Client: What stands out about the site on this target?

Consultant: A tryptophan in a loop, which offers a binder both its large ring and its backbone. The target is a UPF0175 family protein from Lachnospiraceae, possibly one domain of it.

Target sequence: MSSKNIDIKISEDLVPYLYILKGGETVSDKLTLSAVVGLFTTKVITLEKAAELTGKSIWDFIDILKVYGIPWGEYEEDDMDMDDVFLSKLGEIMDEKN

Starting minibinder: SQGERVLDAAESLRDVLRDAYQGRASGREIQRALDRVIEELRKAAPEQRPEATELIAERLELKGPPFVKHAEELRERLQ

Co-folded model of the target and the binder:
Amino acid sequence: MSSKNIDIKISEDLVPYLYILKGGETVSDKLTLSAVVGLFTTKVITLEKAAELTGKSIWDFIDILKVYGIPWGEYEEDDMDMDDVFLSKLGEIMDEKN
Amino acid sequence: SQGERVLDAAESLRDVLRDAYQGRASGREIQRALDRVIEELRKAAPEQRPEATELIAERLELKGPPFVKHAEELRERLQ
């Protein structure tokens, strides 16, 4: 997999802001995280690939998205309807015993 | 009633999962809501528990790959 790093040039002006960024330990980690989040939010990569590229579990990456306030899914009318059906069915199961 | 507590826990799980999609809930908050569901199901009648467990696990799986692990945990802890 990605066992190699490359050297790249970035604007020195980014460095203070990378230090402020929550998540990551080193400037290199913070830059990788920023790039991956950018690729994720622009739909170039999936949630699963983003987690892989940052070396995180899916839920560790979702926790980072939460820290940044970045939505990663949609809760639409169809999801609401399916949840209503689910809760209604659960209620029937739990009511059978009385 | 015990059934009402199970429903309340399941409703809380639904709300936390919705918030998670929106970037407003953490994995830890999801785990807490799942733990409450499990706690209430353990108190439910043994006859209700298998069907309720499977219904909840299937709903989690339908929400997508991130929640497959939670579905597996639910089934394991309520065997």

The tryptophan is the target's W72. To one side lies its W59, and to the other a helix bearing D83, F86, L87, L90 and M94. All structures and changes in binding here are computed, and no measurement confirms them.

Client: With the starting design as the baseline, what does S26I+P65A do to the binder?

Consultant: This mutant is predicted to bind much more weakly. Loop residue S26 only grazes the target's D63 and K66, and P65 in helix 4 only grazes its E48. The mutant has no reliable pose, so its contacts cannot explain the drop. Either mutation might disturb the local backbone.

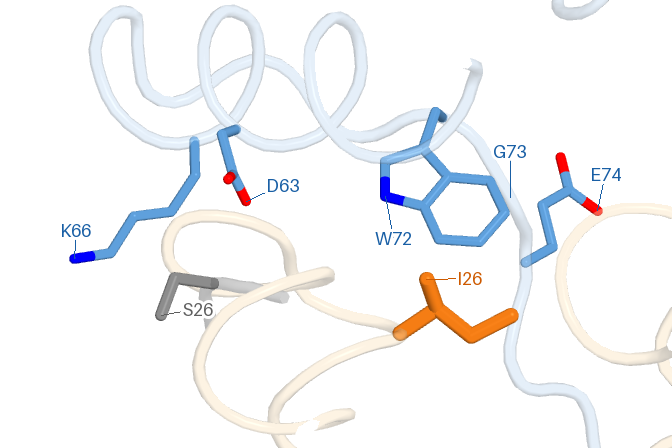
S26I, laid onto the baseline pose near the target's D63 and K66, with the old side chain gray, the new one orange and target residues blue. Each close-up shows one of several predicted models, with close polar atoms joined by dashes; the text counts only contacts that most of the models share.

Client: And V6I, in helix 1?

Consultant: Predicted binding is about the same. Valine and isoleucine both rest against the target's L90 and M94, so the extra carbon finds no new partner. The baseline keeps V6.

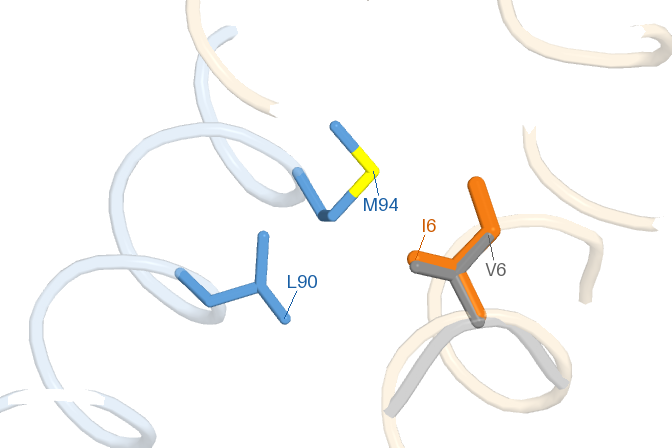
V6I beside the target's L90 and M94.

Client: What about E51R, in helix 3?

Consultant: It is predicted to bind about as tightly as the baseline. Both side chains lean on the target's I93, and arginine turns a like-charge encounter with its E96 into a salt bridge. That pairing may be too exposed to water to matter, and E51 stays.

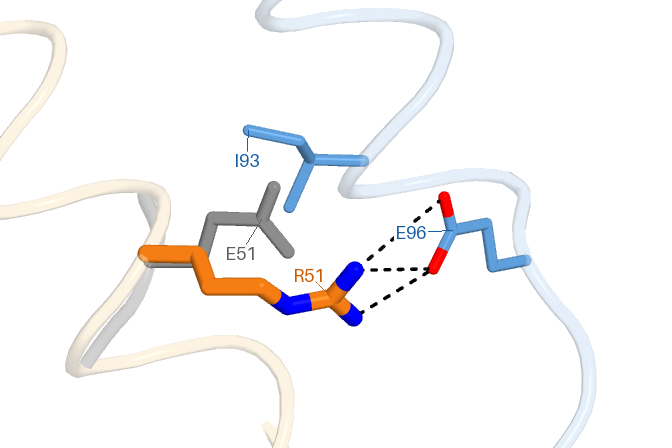
E51R with the target's I93 and E96.

Client: How does R14H+R59I fare?

Consultant: The mutant is predicted to bind more weakly. In helix 1, H14 keeps the arginine's contacts with the target's D83 and L87 and adds a hydrogen bond to D83. In helix 3, I59 still meets the target's F86 but gives up a salt bridge to D83, a hydrogen bond to the D79 backbone and contact with M82. Those losses may go uncompensated, though either mutation could be responsible.

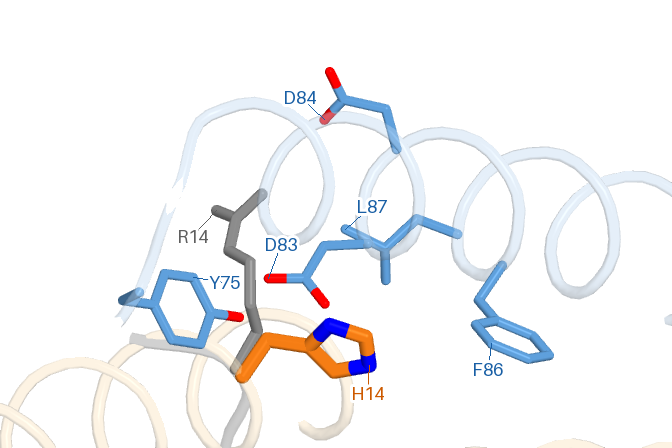
R14H among the target's D83, F86 and L87.

Client: What happens with Y21R+E29D?

Consultant: Predicted binding hardly moves, and neither mutation is kept. In helix 1, R21 retains the tyrosine's backbone hydrogen bonds with the target's W72 and G73, while trading contact with Y75 for a salt bridge to D79. Backbone bonds need no particular side chain, which may explain the tolerance. In helix 2, the shorter D29 loses a faint contact with the target's K66.

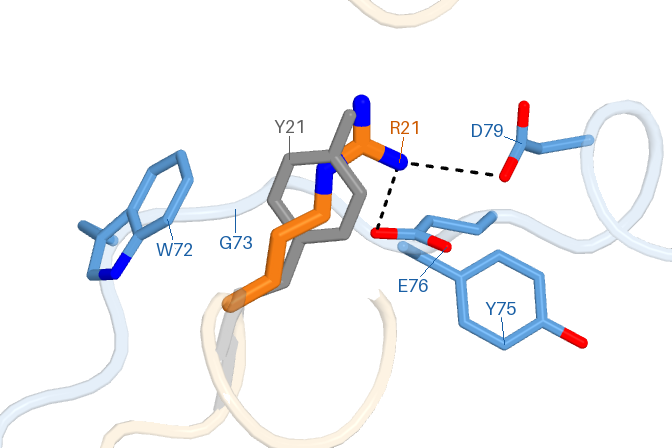
Y21R near the target's W72, G73, Y75 and D79.

Client: And V6A+L7E?

Consultant: It is predicted to bind more weakly, and its pose is uncertain. In the baseline, these helix 1 residues cover the target's L90, G91 and M94. Shrinking one and charging the other probably suits that nonpolar surface poorly.

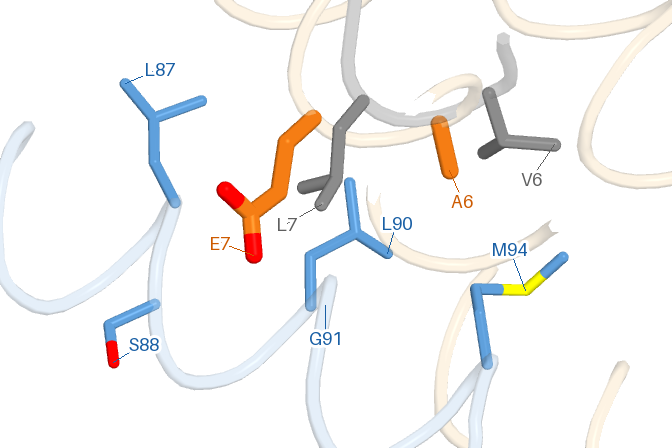
V6A+L7E by the target's L90, G91 and M94.

Client: What does K63R do, in helix 3?

Consultant: It leaves predicted binding essentially unchanged. Lysine and arginine each form a salt bridge with the target's D83, so either positive group seems to serve. K63 remains.

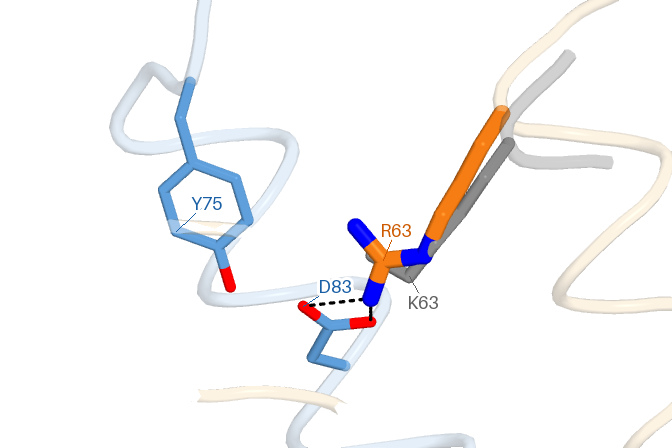
K63R with the target's Y75 and D83.

Client: What about R59F?

Consultant: This mutant is predicted to bind more tightly and becomes the baseline. Phenylalanine gives up the arginine's polar bonds to the target's D79 and D83 and its contact with M82, and lies against D83 and F86. The binder's K63 also gains a hydrogen bond to the target's Y75. A broad ring may cover this surface better than arginine or isoleucine, although I59 appears only alongside R14H.

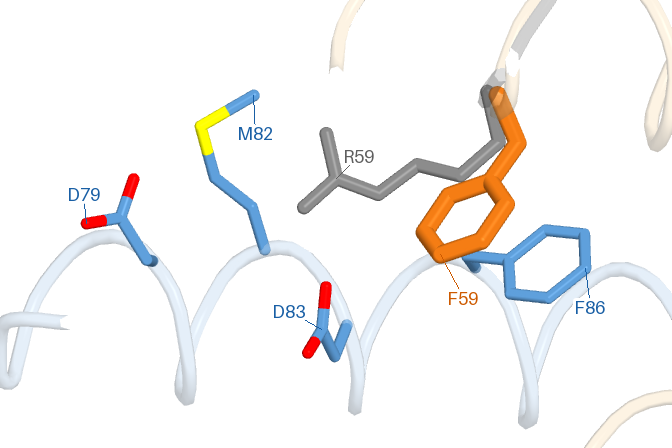
R59F among the target's D79, M82, D83 and F86.

Client: And H70F, in helix 4?

Consultant: No real change in binding is predicted. Either ring sits against the target's W59, and the more hydrophobic one gains no further contact. H70 stays.

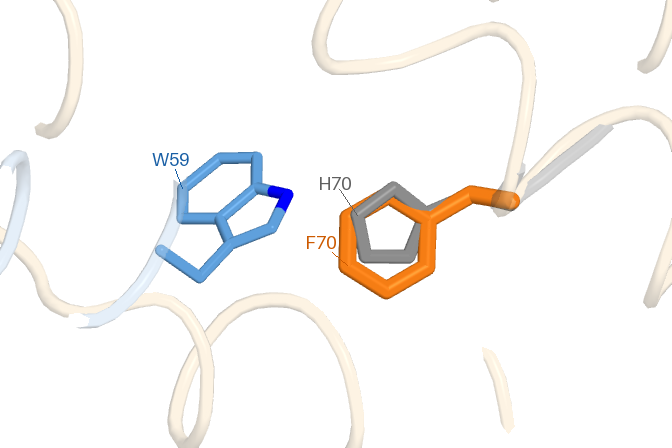
H70F next to the target's W59.

Client: How does A10L+L34S fare?

Consultant: The pair is predicted to bind more tightly, and both mutations enter the baseline. In helix 1, A10 touches the target's F86, whereas L10 reaches L87 and L90, plausibly filling space between the helices. The binder's R14 also gains a salt bridge to the target's D84. Position 34, in helix 2, has no lasting target contact either way. Leucine at 10 is the likelier cause, but this mutant does not isolate it.

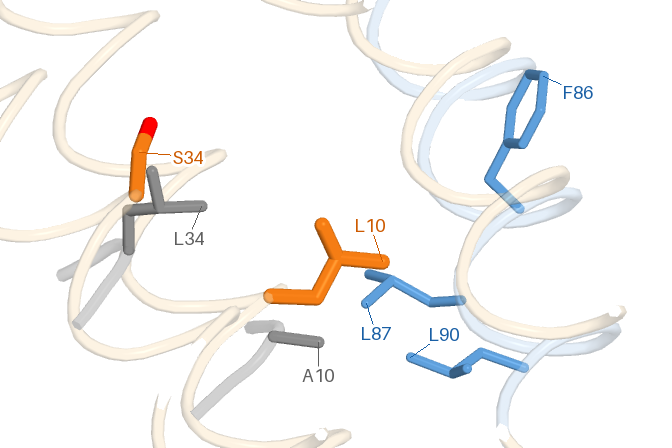
A10L+L34S, with the target's F86, L87 and L90.

Client: What about A52G, in helix 3?

Consultant: Here the binder is predicted to bind more weakly, so A52 stays. Alanine brushes the target's L90, I93 and M94. Glycine no longer reaches M94, and the binder's I56 loses contact with L90. Removing the methyl group may loosen the fit, and glycine also tends to destabilize helices.

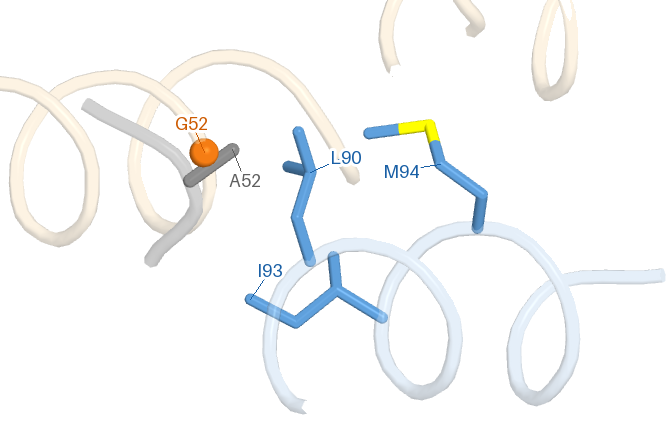
A52G facing the target's L90, I93 and M94.

Client: And Y21K+P66V?

Consultant: This mutant is predicted to bind more tightly and takes over as the baseline. K21 preserves the backbone bonds to the target's W72 and G73 and the contact with Y75, but lets go of E74. In helix 4, V66 keeps the proline's contacts with the target's L47 and E48 and adds I58. That nonpolar contact could help, as could lysine's charge near an acidic stretch; their shares are unknown.

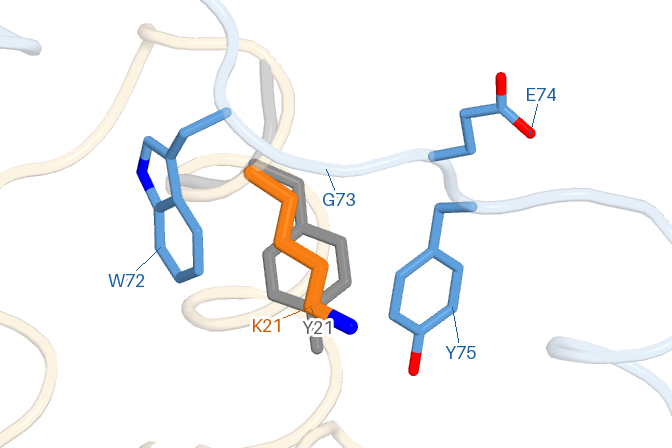
Y21K along the target's W72, G73, E74 and Y75.

Client: What does L62S do, in helix 3?

Consultant: Predicted binding stays about level, and L62 is retained. Serine still touches the target's F86, suggesting that leucine's bulk is dispensable here.

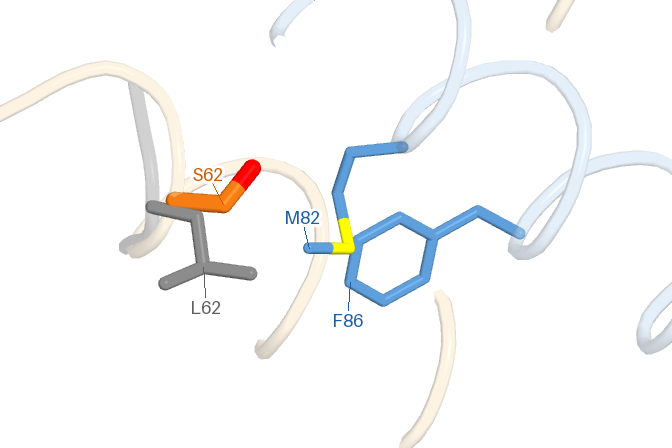
L62S near the target's M82 and F86.

Client: And Q22L, in helix 1?

Consultant: It makes little difference to predicted binding. Glutamine skims the target's P71 and Y75, and leucine skims P71 and G73, probably too lightly to profit from being nonpolar. Q22 stays.

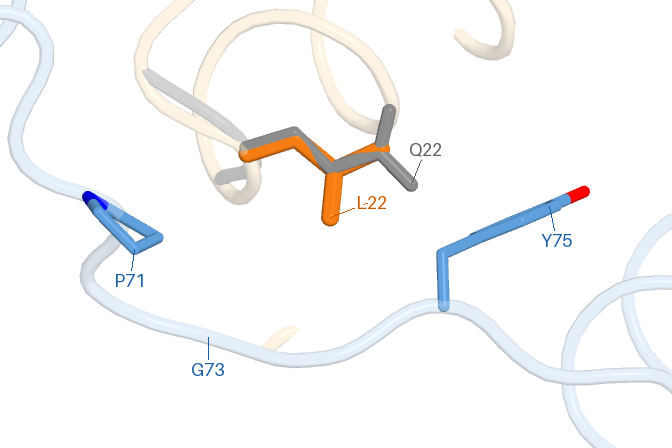
Q22L by the target's P71, G73 and Y75.

Client: What happens with L17R+E51M?

Consultant: The mutant is predicted to bind far more weakly, with no dependable pose. E51 lies against the target's I93, while L17 in helix 1 makes no regular target contact. Since position 51 tolerates arginine in an earlier baseline, one suspicion is that a charge at 17 upsets the binder's own core. The contacts cannot settle it.

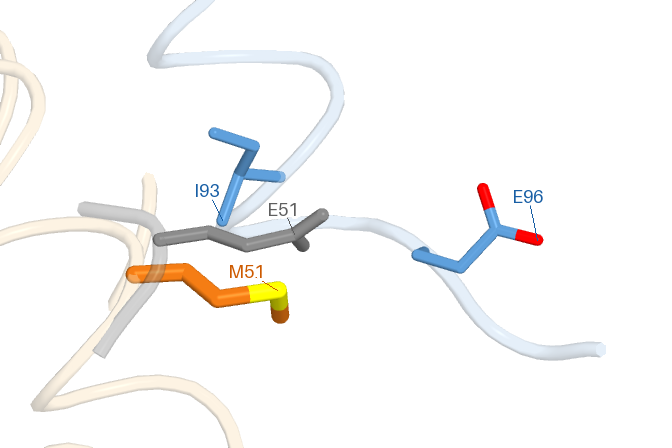
E51M with the target's I93 and E96.

Client: And L10A+H70F?

Consultant: It is predicted to bind more weakly, so the baseline stands. A10 returns to the target's F86 and abandons L87 and L90, while F70 only just reaches W59. H70F alone is neutral in an earlier baseline, which points toward the lost leucine without proving it.

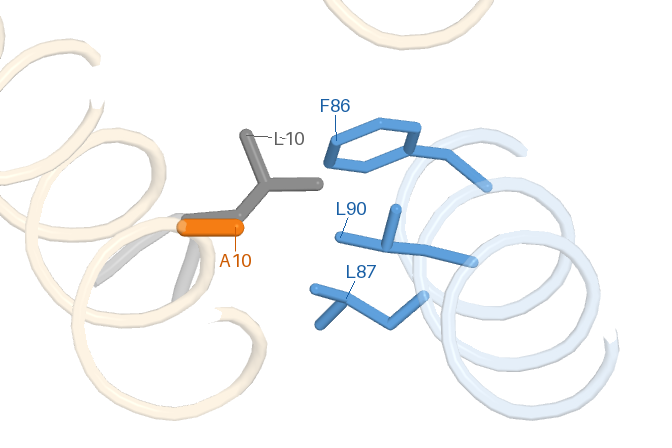
L10A among the target's F86, L87 and L90.

Client: Which design is best overall?

Consultant: The one carrying A10L+Y21K+L34S+R59F+P66V. It is predicted to bind far more tightly than the start, with a confidently modelled interface.

Final sequence: SQGERVLDALESLRDVLRDAKQGRASGREIQRASDRVIEELRKAAPEQRPEATELIAEFLELKGPVFVKHAEELRERLQ

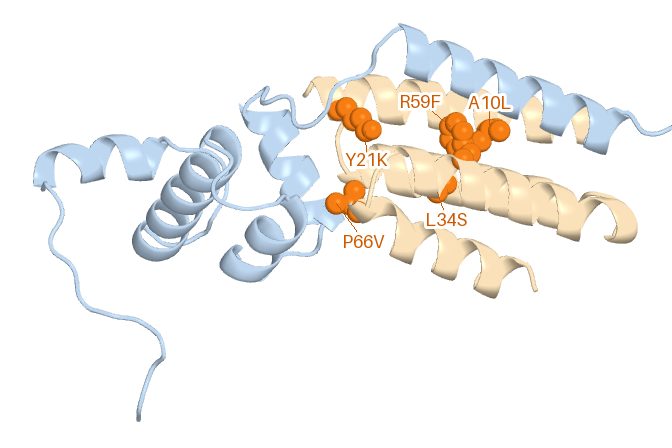
The final complex, with the target pale blue, the binder pale orange and side chains that differ from the start as orange spheres.

Client: So what does this target want from a binder?

Consultant: The predictions favor nonpolar coverage of the target's helix from F86 to M94, using the binder's V6, L7, L10, L55 and I56, with alanine rather than glycine at 52. They favor an aromatic ring at 59 against the target's F86, and accept either lysine or arginine at 63 beside its D83. At the target's W72 and G73, backbone bonds from binder position 21 persist with tyrosine, arginine or lysine. The binder's I30, F67 and H70 cover the target's W59, and V66 reaches L47 and I58.

The predictions argue against shrinking or charging the nonpolar face of helix 1. More tentatively, they argue against a charge at 17 and against replacing S26 and P65 together. A new salt bridge at 51 or a more hydrophobic side chain at 22 or 70 brings no predicted gain.